Minibinder design against a Chloroflexota lipoyl-binding domain-containing protein

The site on this lipoyl-binding domain-containing protein from Chloroflexota is a patch of strands and loops where nonpolar side chains lie beside charged ones. A helical binder has to cover the greasy surface while giving any polar group it buries a substitute for water.

Target sequence: MSGIKSAKTYHFPDDRHYDGERHMWAKRETAVSPVTIGIDTLGLEALGELAYISLQAVGIFVKRGESIGVLKAAKMTGDVIAPVSGILLSRNEPIMRNPGIVDDDPYDQGWLVTIEPHDWETEAAALVYGDALAAWIETEIERYRDKVKARLLHHAARPSLARSARHRQLYDGNPKRGKPFCQ

Starting minibinder, 63 residues: QEILAAFRQLQRELMEIAFRYKYRNKRGGDDKKARRQLAKLLKKFLKTRKKYIRLYRRSQAAQ

This is the structural model for those sequences.
């Protein structure tokens, strides 16, 4: 069956830029719009189910690479790292009461913050967009699958336990989160 | 377009103030006063930005 519905198909809208290492997306509608920031589907897969999101205050200036918040998920706790520099203009207040919104709809209702960009033209050039997107997606999916395979091999070599439950947990609980998402 | 240029000038002014606020936590000065100044300026920026975005969109739609 050749379908997008395979268990390992990940959706990446082509109407936005992506932080190639941290799996954050940055969407800007027009040259005068703020930049909307969120987590892409592979970043969320790596985190597992979100339980807690705390975002920085409106009005602060953040540099690209600095934290705009912290989140706690089933597999890890981590910082949300700004993909572009600027002033935090707004936060998606509902997701802090219900982080599941981000899991259910990461690209529309599950946005995190908007930023008034300091230098969009320069910083967006460092993000993945347009023609580069397809190749990057394939590379990142393959890299993620390799991480999952390596973790399963290490898990299987450890204690002898009920493997099906542990196996599902490993798929849900994704490996260490310090690198591809937030770090 | 002239609307975009005016918006970018306002953006630059706000960024300058925001930079000052971010990098002054090492002063022994009045953080409360600086915070109030930034909050006031941010409110003005957001109001003005909304106005410029509406004018920008009307300009594009009139094309």
């Amino acid at each position: 069956m050749s379908g997008i519905k395979s268990a390992k198909t990940y959706h990446f809208p082509d109407d936005r830029h992506y932080d190639g290492e941290r799996h954050m997306w940055a969407k800007r509608e027009t040259a005068v719009s703020p930049v909307t920031i969120g987590i892409d589907t592979l970043g969320l897969e790596a985190l597992g189910e979100l339980a807690y999101i705390s975002l920085q205050a409106v009005g602060i200036f953040v540099k690209r690479g600095e934290s705009i918040g912290v989140l706690k998920a089933a597999k890890m706790t981590g910082d949300v790292i700004a993909p572009v520099s600027g002033i935090l203009l707004s936060r998606n207040e509902p997701i802090m009461r219900n982080p599941g919104i981000v899991d259910d709809d990461p690209y529309d209702q599950g946005w995190l913050v908007t930023i008034e960009p300091h230098d969009w033209e320069t910083e967006a050039a460092a993000l993945v967009y347009g023609d580069a997107l397809a190749a990057w997606i394939e590379t990142e999916i393959e890299r993620y699958r390799d991480k999952v395979k390596a973790r399963l091999l290490h898990h299987a070599a450890r204690p002898s336990l009920a493997r099906s439950a542990r196996h599902r947990q490993l798929y849900d609980g994704n490996p260490k989160r310090g690198k591809p998402f937030c770090q | 377009q002239e609307i975009l240029a005016a918006f970018r000038q306002l953006q630059r002014e706000l960024m300058e103030i925001a930079f000052r606020y971010k990098y002054r936590n090492k002063r022994g000065g009045d953080d409360k006063k600086a915070r109030r100044q930034l909050a006031k300026l941010l409110k003005k920026f957001l109001k003005t930005r909304k106005k410029y975005i509406r004018l920008y969109r009307r300009s594009q739609a009139a094309q």

All structures and outcomes here come from computational prediction, not measurement, and real binding may differ. Edits are always in the binder, and each variant is compared with the reference, the best design up to that point.

K32G removes a side chain on helix 2 that has no steady contact with the target. According to the prediction, the binder is about as good at holding the target as before. Glycine makes no contact either, which probably explains this, and the starting design remains the reference.

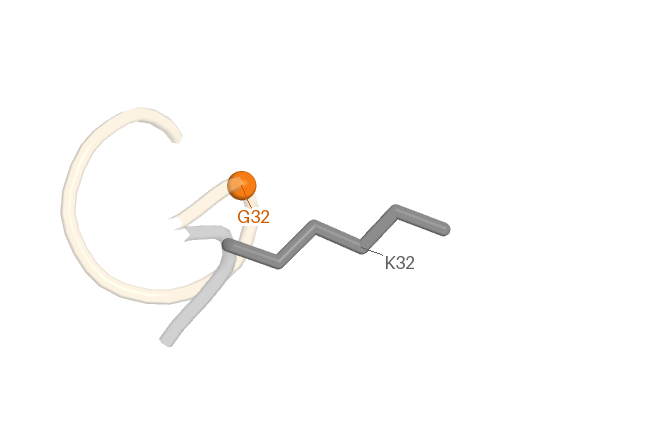
K32G, with the old side chain gray and the new one orange; target residues, blue in close-ups, are too distant to be drawn here. The close-ups each come from a single predicted structure, whose polar contacts are dashed; only those that persist from model to model count as bonds in the text.

Q11Y+M15R+R49Y alters both helices. On helix 1, Q11 hydrogen-bonds to target E116 and the P117 backbone, and M15 lies against target F61, I87, E116 and H118. On helix 2, R49 hydrogen-bonds to the backbone of target V32 and forms a salt bridge with E116. Compared with the reference, the variant shows a large loss of predicted affinity and is dropped. It has no reliable modelled placement, but disturbing polar bonds and nonpolar packing together is a plausible cause.

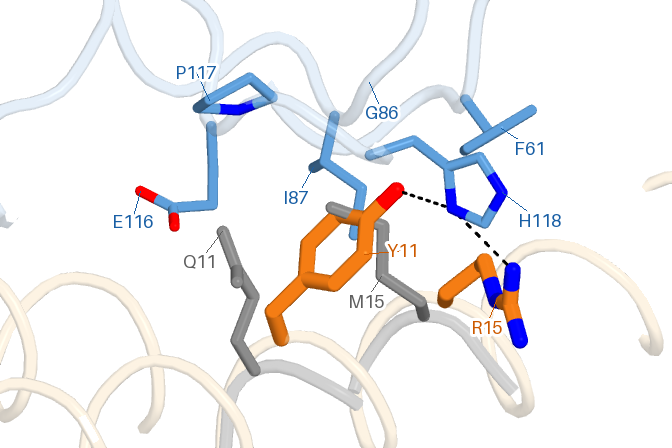
Q11Y and M15R beside target F61, I87, E116, P117 and H118.

Q11V+K22R+L38F+L42Q again replaces Q11, along with K22 on helix 1, which meets the side chain and backbone of target F61 and pairs with E66. On helix 2, L38 grazes target G59, and L42 grazes target V58, G59 and L89. The variant is predicted to bind less strongly than the reference and is not kept. Its position on the target is uncertain, and no single edit can be blamed, although valine cannot make glutamine's side-chain hydrogen bonds.

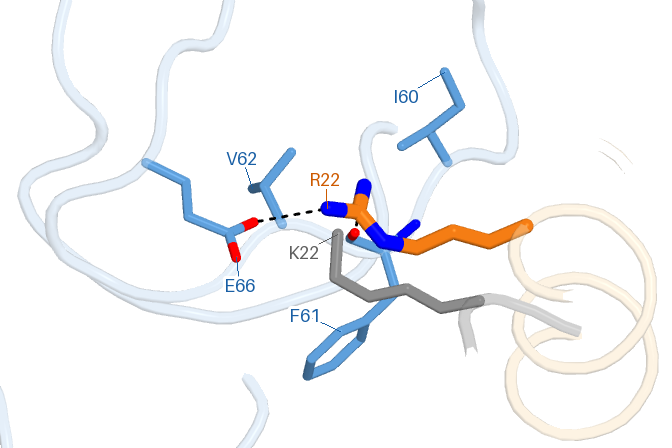
K22R with target I60, F61, V62 and E66.

F45L+R49I+Y56E changes R49 and two aromatic residues on helix 2: F45, which rests on target L89 and E116, and Y56, which covers target T30 and V32. In the prediction, these edits make the binder far worse at holding the target, so the reference stands. No dependable pose emerges. Isoleucine's lack of a polar group and the exchange of a packing ring for a charge may both contribute.

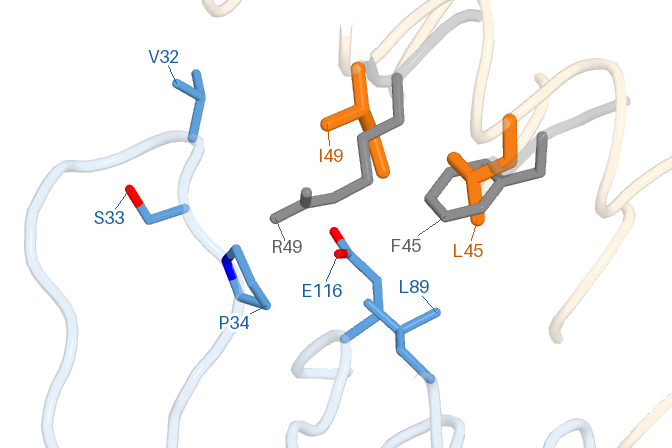
R49I and F45L, laid onto the earlier design's pose, near target V32, S33, P34, L89 and E116.

L4F+L14R+F19V edits helix 1, where L4 touches target A31 and V32, L14 touches target I87, and F19 touches target F61. Predicted affinity shows little change, and the reference stays. The binder shifts: F4 and V19 have no steady contact, Q11 loses its hydrogen bond to target E116, and M15 leaves target F61 and I87. New contacts may compensate, as R14 pairs with target E116 and binder I17, A18 and Y21 take up the packing on that nonpolar patch.

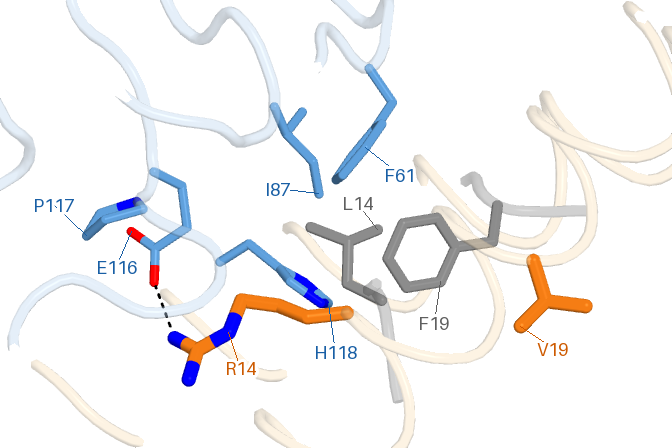
L14R and F19V with target F61, I87, E116, P117 and H118.

F19L+F45W replaces the ring on target F61 and the ring on target L89 and E116. This variant is expected to bind about as strongly as the reference and is not adopted. L19 still reaches target F61, while W45 keeps only target E116, suggesting that both positions have some tolerance for size.

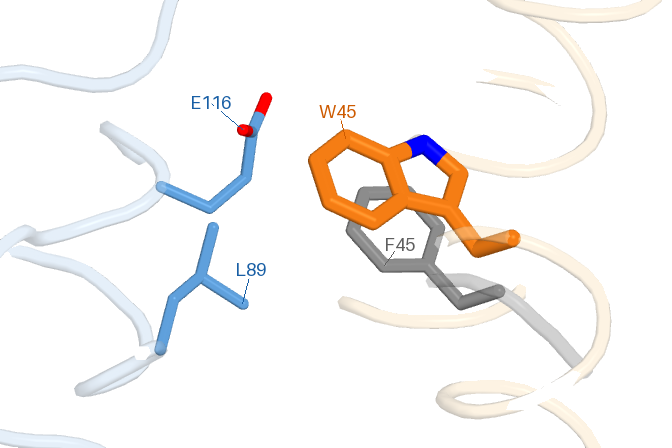
F45W beside target L89 and E116.

F45L+R49Q changes the two helix 2 residues that meet target E116, one by packing and one by charge. According to the prediction, the pair makes the binder better at holding the target, and it becomes the reference. Q49 retains the bond to the target V32 backbone and hydrogen-bonds to E116, L45 lies against target E116, and binder I53 gains target S33. Neither edit is isolated, but an amide appears able to serve both polar partners without a charge.

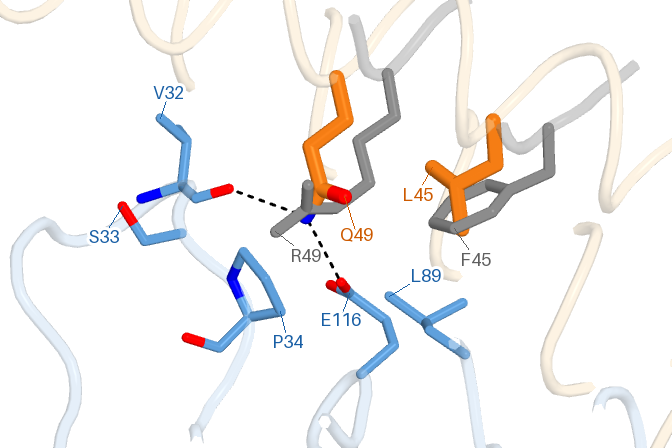
R49Q and F45L with target V32, S33, P34, L89 and E116.

K22R+Y56Q swaps the lysine at target F61 and E66 and the tyrosine over target T30 and V32. Against the reference, the variant shows a loss of predicted affinity and is set aside. R22 keeps the lysine's contacts but approaches the positive target K63, and Q56 has no steady contact. Binder Q49 and R57 also lose their bonds to target E116 and E29, respectively. Repulsion, a loosened helix 2, or both could be responsible.

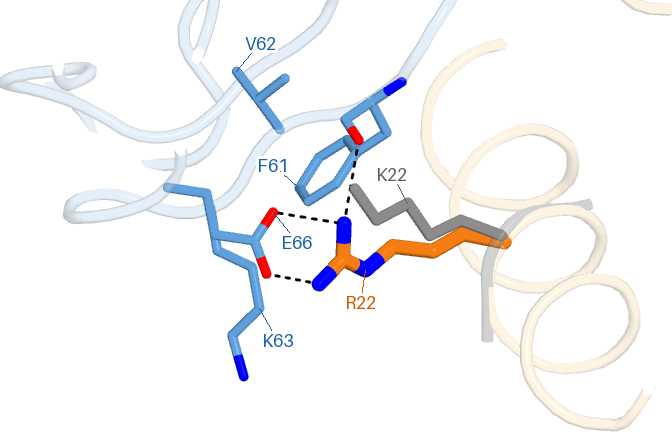
K22R among target F61, V62, K63 and E66.

R12K+K26A+L42V combines two helix 1 positions lacking steady target contact with L42, which only brushes the target. The variant is predicted to bind more strongly and becomes the reference. V42 now sits against target V58 and L89. A better fit of this short, branched side chain is the likeliest explanation, though the other edits may contribute.

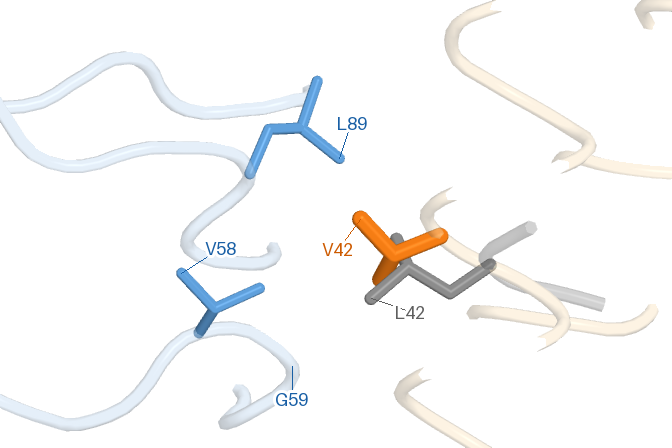
L42V beside target V58, G59 and L89.

L14F+M15L+V42A changes L14 on target I87, M15 on target F61, I87 and H118, and V42 on target V58 and L89. As modelled, the binder becomes far worse at holding the target, and the edits are discarded. There is no trustworthy pose to explain this. Alanine may be too short to pack, or leucine the wrong shape for methionine's place.

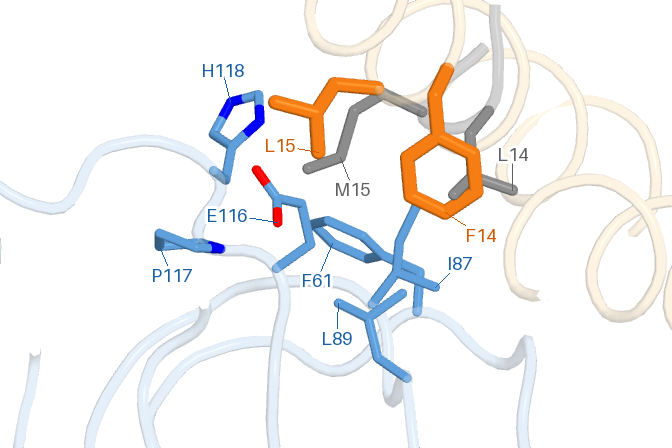
M15L and L14F with target F61, I87, L89, E116 and H118.

Q11K alone replaces the glutamine hydrogen-bonded to target E116. The binder shows a gain in predicted affinity and is the new reference. K11 forms a salt bridge with target E116 and a hydrogen bond to the P117 backbone, although binder A18 loses target I87. The flexible, positive side chain probably suits a carboxylate with a backbone carbonyl next to it.

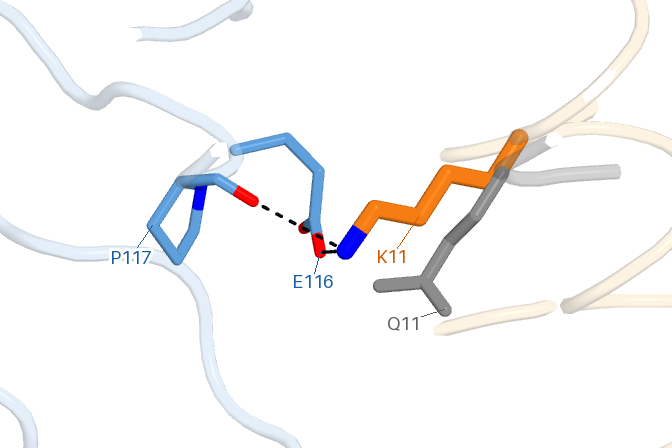
Q11K beside target E116 and P117.

K11E+Q49K reverses that lysine's charge and replaces the amide linking target V32 and E116. The variant is computed to bind far less strongly than the reference, which stays. E11 faces the like charge of target E116. K49 pairs with target E116 and keeps the V32 backbone bond, but comes close to target R28. Repulsion at position 11 seems the larger problem, since the starting design accommodates a positive residue at 49.

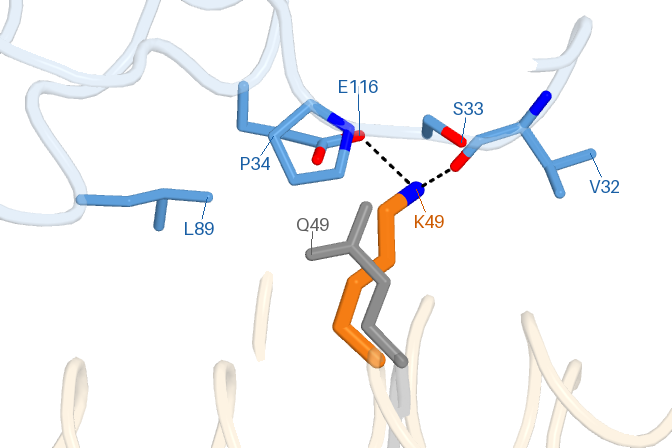
Q49K with target V32, S33, P34, L89 and E116.

M15F+K22H+A34L+L45F edits M15 on the patch around target I87, K22 at target F61 and E66, A34 on helix 2 with no steady contact, and L45 at target E116. The prediction has the binder holding the target better, and all four edits are carried forward. F15 spans target F61, I87, E116 and H118, F45 regains target L89, and A18 returns to target I87. H22 only skims its partners, L34 makes no contact, and K11 loses its backbone bond. Broader aromatic packing may outweigh the lost polar bonds.

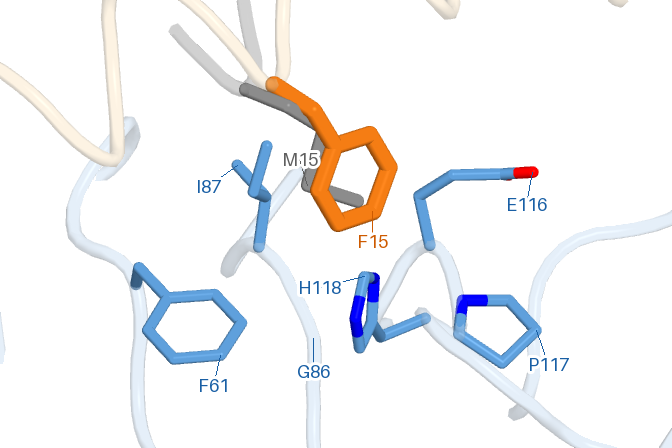
M15F among target F61, I87, E116 and H118.

L14I+L38I+Q49S changes the leucines on target I87 and G59 and the glutamine bonded to target V32 and E116. Relative to the reference, predicted affinity falls sharply, and the variant is dropped. I14 still meets target I87, but I38 hardly reaches the target, and S49 loses both hydrogen bonds. Serine is probably too short to bridge the two partners.

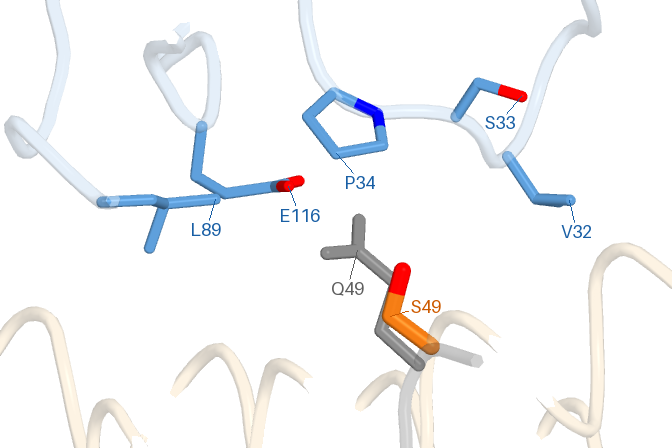
Q49S near target V32, S33, P34, L89 and E116.

L14F+E16D+A18V enlarges two helix 1 residues that touch target I87 and shortens E16, which has no steady contact. The variant is predicted to bind more strongly and becomes the reference. F14 covers target L89 as well as I87, V18 stays on target I87, and D16 remains free. Binder L4 and F7 pick up target A31 and V32, and K11 recovers its backbone bond. Fuller nonpolar coverage is the likely benefit, which suggests that the earlier loss with L14F depends on its companion edits or surroundings.

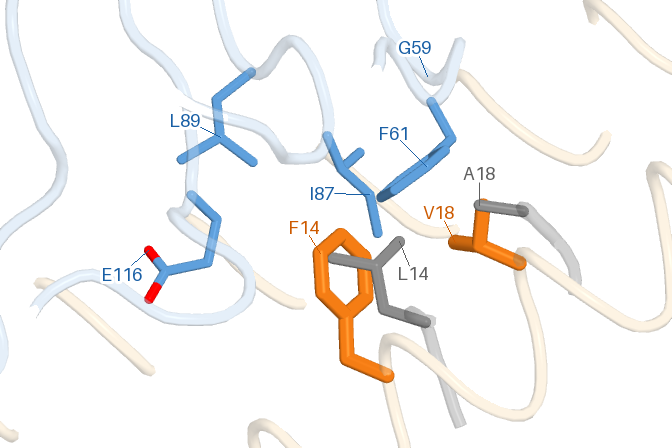
L14F and A18V with target G59, F61, I87, L89 and E116.

Q1M+L46I changes the N-terminal residue, which has no steady contact, and a helix 2 leucine lying on target L89. According to the prediction, the binder is hardly better or worse at holding the target, so the reference stays. M1 makes no contact and I46 keeps target L89, so either isomer seems to serve.

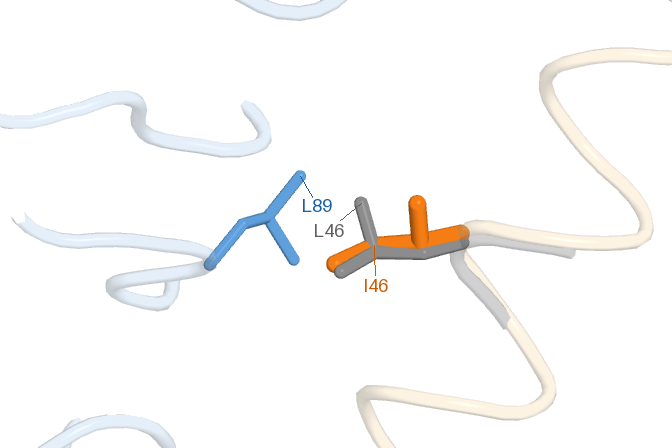
L46I beside target L89.

A5R+L10V+K51R edits two positions on helix 1 and one on helix 2, none in steady contact with the target. Predicted affinity is essentially unchanged, and the edits are not kept. The new side chains also stay off the target, which likely explains the result.

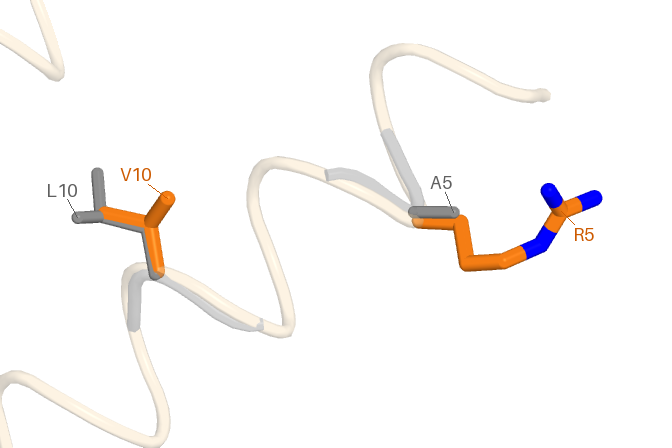
A5R and L10V, with no target residue near enough to be drawn.

The best design overall is the reference established by L14F+E16D+A18V. It differs from the start by Q11K+R12K+L14F+M15F+E16D+A18V+K22H+K26A+A34L+L42V+R49Q, has a confidently modelled interface, and is predicted to bind far better.

Final sequence: QEILAAFRQLKKEFFDIVFRYHYRNARGGDDKKLRRQLAKLVKKFLKTQKKYIRLYRRSQAAQ

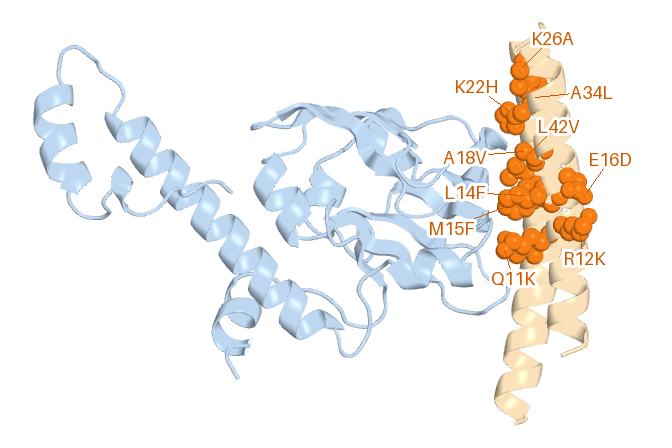
The final complex, with the target pale blue, the binder pale orange, and side chains that differ from the start as orange spheres.

The predictions favor a binder that surrounds target E116 with suitable partners: lysine at 11 for a salt bridge, and at 49 a polar side chain such as glutamine, long enough to reach the target V32 backbone too. Beside these, they favor phenylalanines at 14 and 15, valines at 18 and 42, and sizeable nonpolar residues at 45 and 46, together covering target V58, F61, I87 and L89. Tyrosine at 56 appears worth keeping against the target loop at T30 and V32. They argue against a negative charge at 11, a short or nonpolar residue at 49, and losing the ring at 56, although each of those warnings rests on variants with several edits.